# Changes to an antibody Fv against a DUF4376 protein

The target was a DUF4376 domain-containing protein from Vibrionales.

Target sequence: MISWPSLVKLDGDDELIYVASEQDFQAECSDMILGDDDHLIDSEGDSYSLKSHSNQLSLAKRADQYSVESVTKLIRNHEFQKAEVCLMKIHFLTIEEAIQSLAFERR

Starting Fv, numbered sequentially along each chain: VH: EVQLVESGGGLVQPGGSLRLSCAASGFDYDTRSFHWVRQAPGKGLEWVASIYVGVGITYYADSVKGRFTISADTSKNTAYLQMNSLRAEDTAVYYCARIPPGSSPRGPPAYWGQGTLVTVSS VL: DIQMTQSPSSLSASVGDRVTITCRASQSIYRSLAWYQQKPGKAPKLLIYSASKLQSGVPSRFSGSRSGTDFTLTISSLQPEDFATYYCQQKFLLPITFGEGTKVEIK

In silico complex, binder last:
């Protein structure tokens, strides 16, 4: 069971995609060209690989687990690519909080 | 030296068929994808079809779906575009294009051939 | 389908001028935007990828930027060899789409 909201990490790119629900994920990503190591990271730190299936994406749980610290690192990289500024002050208490920090960019 | 050479263009009647080839050379070993992009005379660029060879996935523009088939022969480092049920609006220069080796599958094509002209006219 | 609205359709400028060309996506494409230059009778040449990254061998007078769904190609000091048509391209979602082009004429 996937814990929403979630982030999509694009292989070879520091940009993260915020997705609030399964429906949002399919709407944002179902027509995407898939990279080799594209994966979804849920609010519990579980990661899921993406597979194309019948006009939809399916998610298969990976062995990899993210911590708050590793998600925070991804968000720092995301923000650095945008602004080229040091973001070592970015800190979160939970993975869900970290993922939610990107909700505004979606809009 | 990276080269893409298209061939197989020509004059064909509406309803006819044509097969385009894109021969790639100078790539070390990455034949991940081939892309066909066309340009009608005096018009802009229009994506037609893509094949990702390693995963065997093909994609088509709605305007050609069901009529065109993209394929690849990895032993020859060559892609093909089989064009059936051709229409006047398919008249264009057809370019073959590829992404750089080792780059993201979503990356834009950086290598392009010179194009081959397809004319569909009565 | 993601529509790429490019403006202006054409422009005339003098050598040395700063030229800007814009491209607007009909929905978020994140940073999956490229700029191409095409000269008459030639294949397109990739200038910019990932919205702002300069392709190898491309002069530094070319730059790209993003603000939300608005993307800009800038030529800081127009040169005679920059006479061409410029296209933006998104490759975030299928179908892959291009802008309609901007023809740049040198006075």
């Amino acid at each position: 069971m996937i814990s929403w909201p979630s982030l999509v990490k694009l292989d070879g790119d520091d940009e993260l995609i915020y997705v609030a629900s399964e429906q949002d994920f399919q709407a944002e990503c179902s027509d995407m060209i898939l990279g080799d190591d594209d994966h979804l990271i849920d609010s519990e730190g579980d990661s899921y690989s993406l597979k194309s299936h019948s006009n939809q994406l399916s998610l298969a749980k990976r062995a990899d687990q993210y911590s708050v610290e590793s998600v925070t690192k991804l968000i720092r990289n995301h923000e650095f690519q945008k602004a080229e500024v040091c973001l070592m002050k970015i800190h979160f208490l939970t993975i869900e909080e970290a993922i939610q920090s990107l909700a505004f960019e979606r809009r | 030296e990276v080269q893409l050479v298209e061939s197989g263009g020509g004059l064909v009647q509406p309803g006819g068929s044509l097969r385009l080839s894109c021969a790639a050379s100078g790539f070390d070993y990455d034949t991940r994808s081939f892309h066909w992009v066309r340009q009608a005379p005096g018009k802009g660029l229009e994506w037609v079809a893509s094949i990702y060879v390693g995963v065997g996935i093909t994609y088509y523009a709605d305007s050609v779906k069901g009529r065109f088939t993209i394929s690849a022969d990895t032993s020859k480092n060559t892609a093909y575009l089989q064009m059936n049920s051709l229409r006047a609006e398919d008249t264009a220069v057809y370019y073959c294009a590829r992404i750089p080796p080792g780059s993201s599958p979503r990356g834009p094509p950086a290598y392009w051939g010179q194009g081959t002209l397809v004319t569909v006219s009565s | 389908d993601i529509q790429m609205t490019q403006s202006p359709s054409s422009l005339s400028a003098s050598v040395g001028d700063r030229v800007t060309i814009t491209c607007r996506a009909s929905q978020s494409i994140y940073r999956s935007l490229a700029w191409y230059q095409q000269k008459p009778g030639k294949a397109p040449k990739l200038l910019i990828y990932s919205a702002s990254k300069l392709q190898s061998g491309v002069p530094s007078r070319f730059s790209g930027s993003r603000s939300g769904t608005d993307f800009t190609l800038t030529i800081s000091s127009l040169q005679p060899e920059d006479f061409a048509t410029y296209y933006c391209q998104q490759k975030f979602l299928l179908p892959i789409t291009f802008g309609e082009g901007t023809k740049v004429e040198i006075k």

All structures and binding outcomes here were predicted by computer, and none was measured.

## Design 1

Heavy-chain p.Val55Ser altered a residue with no lasting target contact, and light-chain p.Leu94Ile altered one that lay against target Ile33 and shared a backbone hydrogen bond with Asp31. The pair was predicted to be advantageous and gave the new running best. Light-chain Ile94 kept both interactions and heavy-chain Ser55 made none, so the contacts did not explain the gain.

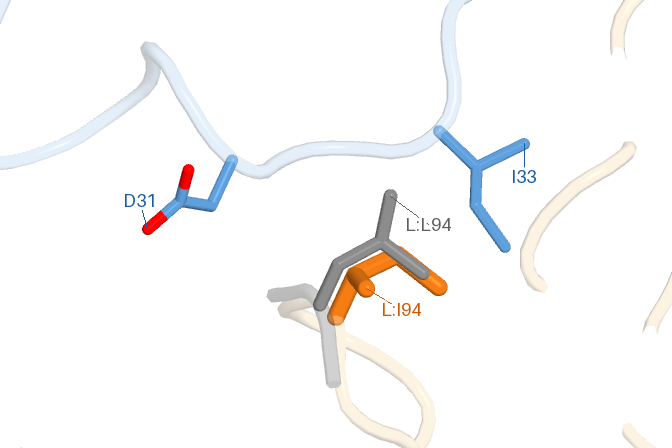
Light-chain p.Leu94Ile beside target Asp31 and Ile33, with the old side chain gray, the new one orange and target residues blue. Each close-up shows one of several predicted models, with close polar atoms joined by dashes; the description keeps to bonds found in a majority of the models.

## Design 2

Heavy-chain p.Tyr59Ser and p.Ser104Ala replaced residues touching target Ile33 and Gly12, respectively, while light-chain p.Ile94Leu restored leucine beside target Asp31 and Ile33. The predicted effect was strongly negative, and the changes were dropped. The Fv could not be placed reliably. Since the starting design had accommodated that leucine, the heavy-chain changes were the likelier cause.

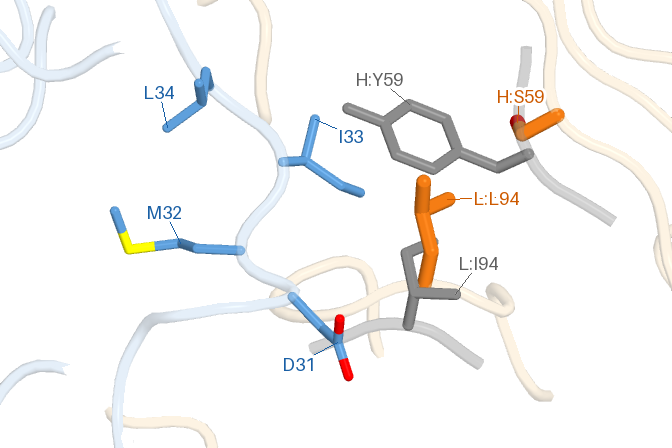
Light-chain p.Ile94Leu and heavy-chain p.Tyr59Ser beside target Asp31 to Leu34.

## Design 3

Heavy-chain p.Ser104Thr, beside target Gly12, accompanied heavy-chain p.Arg106Ile. The arginine had touched target Leu10, hydrogen-bonded to the backbones of Asp11 and Ile33, and formed a salt bridge with Asp38. The pair was predicted to be severely damaging and was discarded. No dependable binding arrangement emerged, plausibly because isoleucine's side chain offers neither charge nor hydrogen bonds.

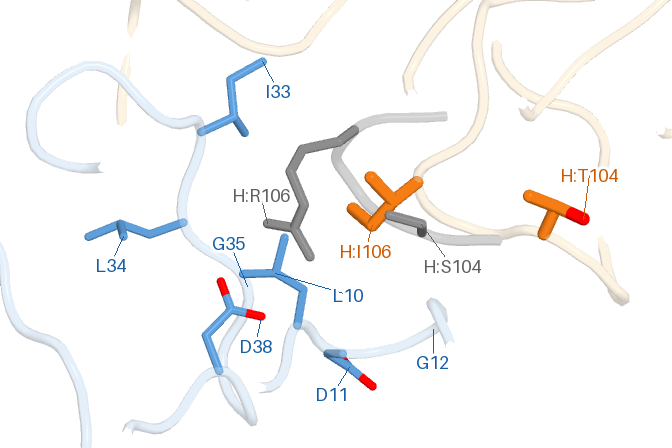
Heavy-chain p.Arg106Ile and p.Ser104Thr, laid onto the earlier pose, near target Asp11, Gly12, Ile33 and Asp38.

## Design 4

Heavy-chain p.Pro105Ser replaced a proline that grazed target Asp11 and Ile33 to Gly35, and light-chain p.Lys53Arg replaced a lysine that grazed target Gln81. Predicted to be harmful, neither was kept. The serine met target Gly35 and hydrogen-bonded to Asp36, while the arginine found no regular partner. Losing proline's rigidity was a doubtful explanation, as neither change was tested alone.

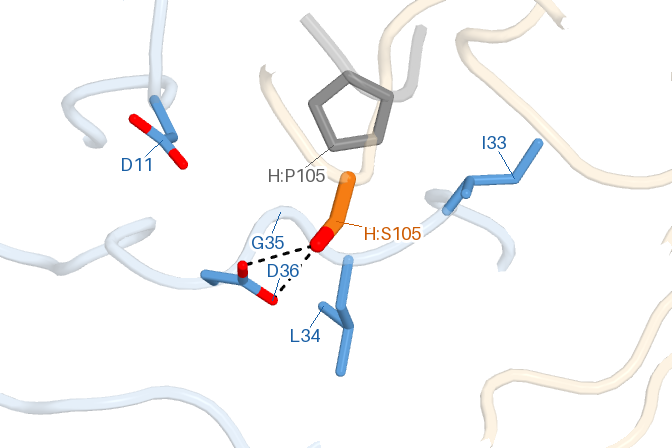
Heavy-chain p.Pro105Ser near target Asp11 and Ile33 to Asp36.

## Design 5

Heavy-chain p.Ile57Asn, at a position without lasting contact, joined light-chain p.Leu93Arg and p.Ile94Phe. Light-chain Leu93 had rested against target Asp31 and Met32, and its neighbour had engaged target Asp31 and Ile33. The predicted effect was positive, making this the running best.

The arginine formed a salt bridge with target Glu28 and hydrogen-bonded to its backbone. The asparagine hydrogen-bonded to target Ser52 and Ser54, and the phenylalanine preserved the earlier contacts. Positive charge probably suited this acidic patch, although no single change could be credited.

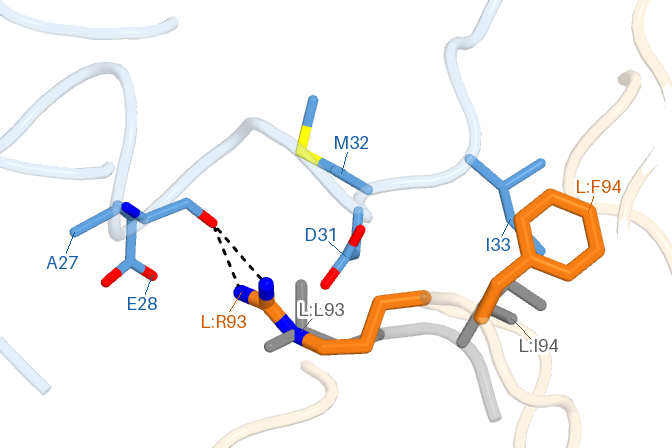
Light-chain p.Leu93Arg and p.Ile94Phe beside target Glu28 and Asp31 to Ile33.

## Design 6

Heavy-chain p.Ser55Ile and p.Ser104Arg replaced serines, the first brushing target Ser52 and His53, the second Gly35. Light-chain p.Tyr30Asp removed a ring lying against target Leu10, Glu15 and Ile17. The set was predicted to be damaging, so the running best stood. The arginine paired with target Asp13, but the aspartate sat close to target Asp13 and Glu15, and the pose shifted. Repulsion between like charges was a likely cause.

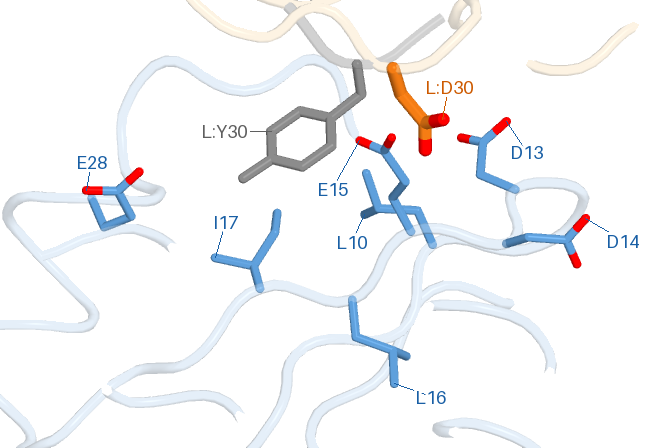
Light-chain p.Tyr30Asp near target Leu10, Asp13, Glu15 and Ile17.

## Design 7

Heavy-chain p.Arg32Asn and p.Arg106Ser replaced the salt-bridge partners of target Asp36 and Asp38, respectively. Together they were predicted to be harmful and were left behind. The asparagine lost contact, and the serine touched target Ile33 and Leu34 without arginine's hydrogen bonds. Reduced charge pairing probably mattered.

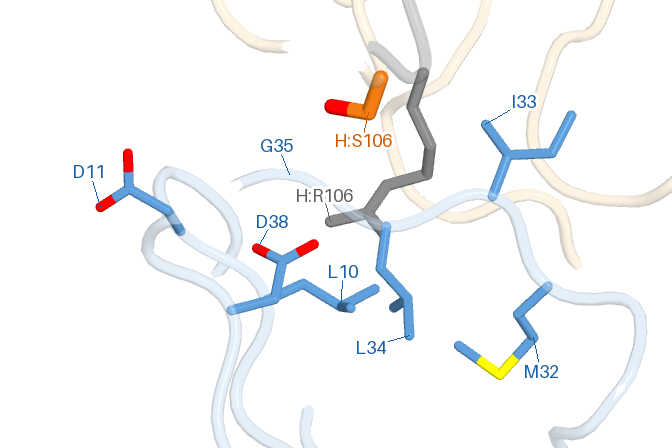
Heavy-chain p.Arg106Ser near target Asp11, Ile33, Leu34 and Asp38.

## Design 8

Heavy-chain p.Arg32Asn again replaced the partner of target Asp36, now with heavy-chain p.Tyr52Asn, at the fringe of target Ile33, and light-chain p.Phe94Leu, against target Asp31 and Ile33. The predicted effect was negative, and the running best held. Neither asparagine engaged the target, while the leucine retained phenylalanine's contacts. The lost charge or either lost ring could have been responsible.

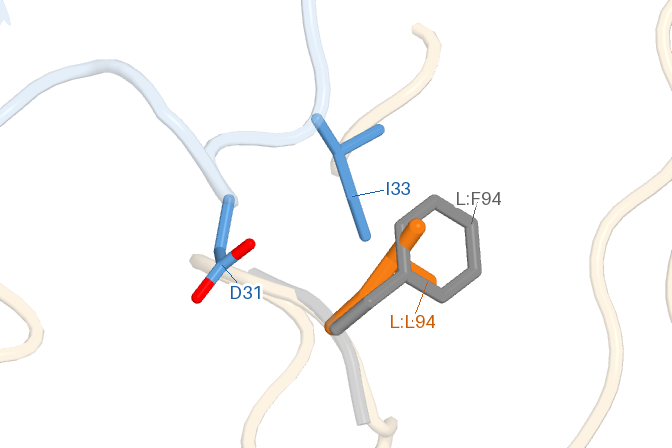
Light-chain p.Phe94Leu beside target Asp31 and Ile33.

## Design 9

Heavy-chain p.Phe34Tyr altered a residue without lasting contact, heavy-chain p.Pro105Asn one lying along target Leu34 to Asp36, and light-chain p.Tyr30Arg one covering target Leu10, Glu15 and Ile17. The changes were predicted to be tolerated, without gain, and were not kept. The asparagine hydrogen-bonded to the backbone of target Leu34, and the arginine formed a salt bridge with target Glu15. These polar contacts may have merely offset lost packing.

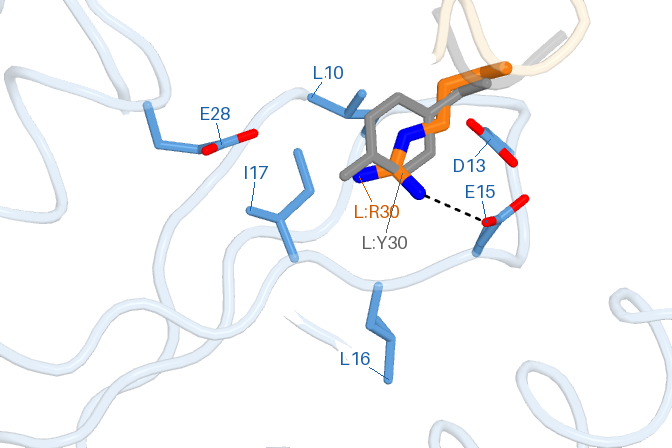
Light-chain p.Tyr30Arg near target Asp13, Glu15 and Ile17.

## Design 10

Heavy-chain p.Tyr59Lys replaced a ring now skimming target Ser52 and Asn55. It came with heavy-chain p.Arg106Ile, at the link to target Asp11, Ile33 and Asp38, and light-chain p.Phe94Arg, beside target Asp31 and Ile33. This design was predicted to be very harmful and was rejected. Light-chain Arg94 kept the backbone bond and added one to target Ser30, but the lysine had no partner and the isoleucine scarcely reached the target. As in design 3, losing heavy-chain Arg106 was the leading suspect.

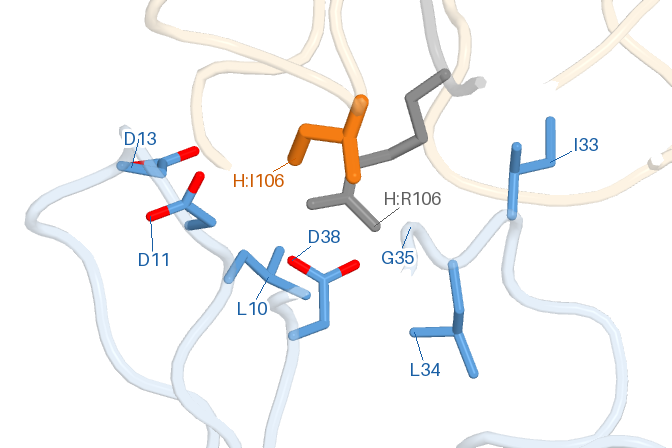
Heavy-chain p.Arg106Ile near target Asp11, Ile33 and Asp38.

## Design 11

Heavy-chain p.Tyr52Phe, bordering target Ile33, accompanied light-chain p.Tyr30Ala, over target Leu10, Glu15 and Ile17, and light-chain p.Arg93Tyr, at target Glu28 and Asp31. The combination was predicted to be harmless but did not displace the running best. The phenylalanine stayed peripheral, the alanine touched target Glu15, and the new tyrosine lay against target Asp31 and Met32. Packing gained here and elsewhere may have compensated for the missing salt bridge.

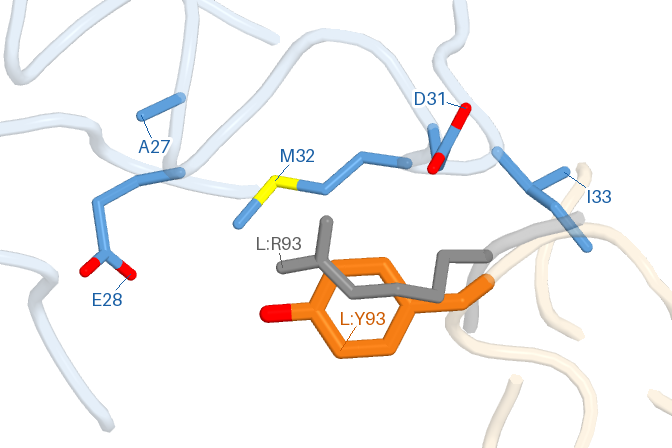
Light-chain p.Arg93Tyr beside target Glu28, Asp31 and Met32.

## Design 12

Light-chain p.Tyr30Arg, p.Arg93Glu and p.Phe94Tyr replaced, respectively, the ring over target Glu15, the partner of target Glu28 and the ring against target Ile33. Their predicted effect was sharply negative, and none was retained. The pose shifted and the glutamate sat near target Asp31, although the new tyrosine preserved its position's contacts. With light-chain Arg30 tolerated in design 9, repulsion at the glutamate seemed the best explanation.

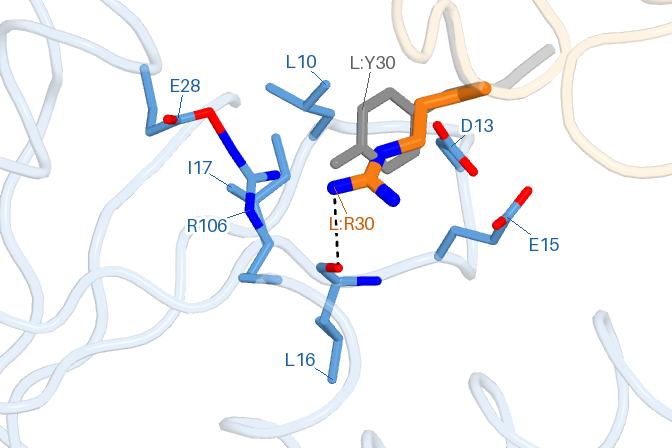
Light-chain p.Tyr30Arg near target Glu15, Leu16 and Ile17.

## Design 13

Heavy-chain p.Tyr59Phe, lightly touching target Ser52 and Asn55, joined heavy-chain p.Pro105Arg, along target Leu34 to Asp36, and light-chain p.Tyr30Ile, over target Leu10, Glu15 and Ile17. The predicted effect was neutral, leaving the running best in place. The arginine bonded to the backbone of target Leu34 and paired with Asp36, while the isoleucine met target Leu10, Asp13 and Glu15. Both positions apparently accepted quite different side chains.

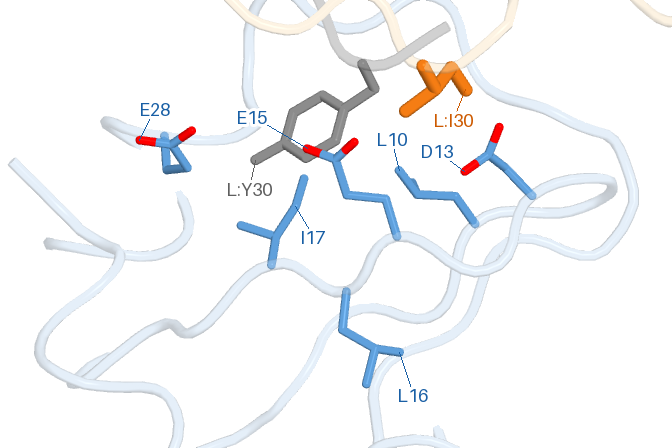
Light-chain p.Tyr30Ile near target Leu10, Asp13 and Glu15.

## Design 14

Heavy-chain p.Thr58Gln altered a residue whose backbone hydrogen-bonded to target Asn55, and light-chain p.Ile96Trp one just reaching target Ile33. The pair was predicted to be highly damaging and was abandoned. Both contacts survived, but light-chain Tyr30 and Phe92 lost touch with target Leu10. Tryptophan's bulk might have disturbed neighbouring loops, though the contacts gave no clear explanation.

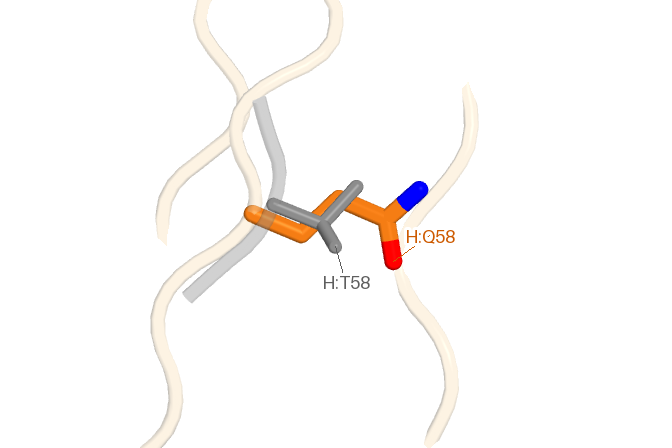
Heavy-chain p.Thr58Gln, with no target residue close enough to be drawn.

## Design 15

Heavy-chain p.Thr58Ile replaced the partner of target Asn55. Light-chain p.Tyr30Asn replaced the ring over target Leu10, Glu15 and Ile17, and light-chain p.Arg31Lys a residue against target Asp13. The set was predicted to be helpful and became the running best.

The asparagine hydrogen-bonded to target Asp13 and the backbone of Glu15, the lysine stayed against target Asp13, and the isoleucine made no lasting contact. The new bonds may have outweighed the losses, which included the salt bridge from heavy-chain Arg32 to target Asp36.

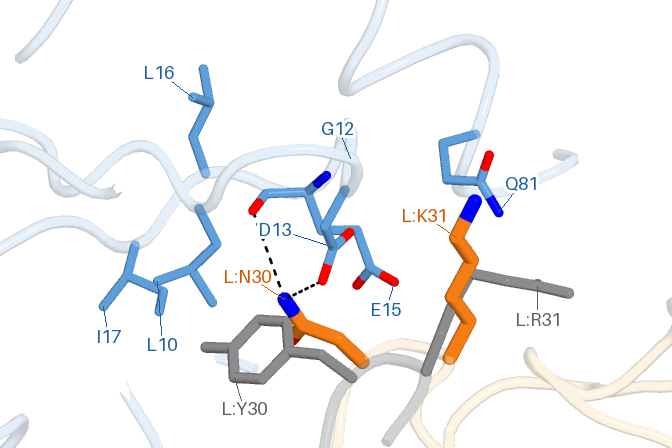
Light-chain p.Tyr30Asn and p.Arg31Lys near target Asp13, Glu15 and Gln81.

## What the predictions favored

Design 15 was the overall best, with predicted binding far better than at the start. It carried heavy-chain p.Val55Ser, p.Ile57Asn and p.Thr58Ile, and light-chain p.Tyr30Asn, p.Arg31Lys, p.Leu93Arg and p.Leu94Phe.

Final sequence: VH: EVQLVESGGGLVQPGGSLRLSCAASGFDYDTRSFHWVRQAPGKGLEWVASIYVGSGNIYYADSVKGRFTISADTSKNTAYLQMNSLRAEDTAVYYCARIPPGSSPRGPPAYWGQGTLVTVSS VL: DIQMTQSPSSLSASVGDRVTITCRASQSINKSLAWYQQKPGKAPKLLIYSASKLQSGVPSRFSGSRSGTDFTLTISSLQPEDFATYYCQQKFRFPITFGEGTKVEIK

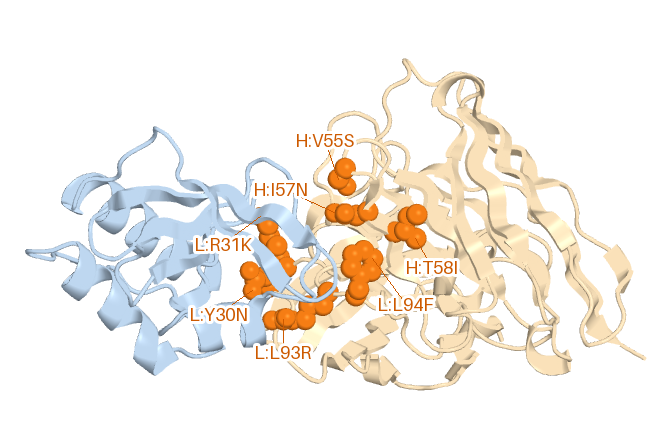
The final complex, with the target pale blue, the binder pale orange and side chains differing from the start as orange spheres.

The predictions favored nonpolar packing around target Leu10, Met32 and Ile33, with positive charges and hydrogen-bond donors facing the surrounding acids. Heavy-chain Arg106 appeared central, joining target Asp38 and the backbones of Asp11 and Ile33. Light-chain Phe92 and Phe94 supplied packing and backbone hydrogen bonds, while light-chain Lys91 touched target Ile33 and light-chain Arg66 paired with target Glu15.

At light-chain position 93, arginine suited target Glu28 and Asp31, though tyrosine was tolerated. Light-chain position 30 accepted varied neutral or positive residues, with asparagine in the best design. Heavy-chain position 105 accommodated proline, asparagine or arginine.

The predictions argued against replacing heavy-chain Arg106 or placing acids at light-chain positions 30 and 93. More tentatively, they disfavored tryptophan at light-chain position 96 and serine at heavy-chain positions 59 and 105. Every design combined changes, so each of these preferences remained an inference.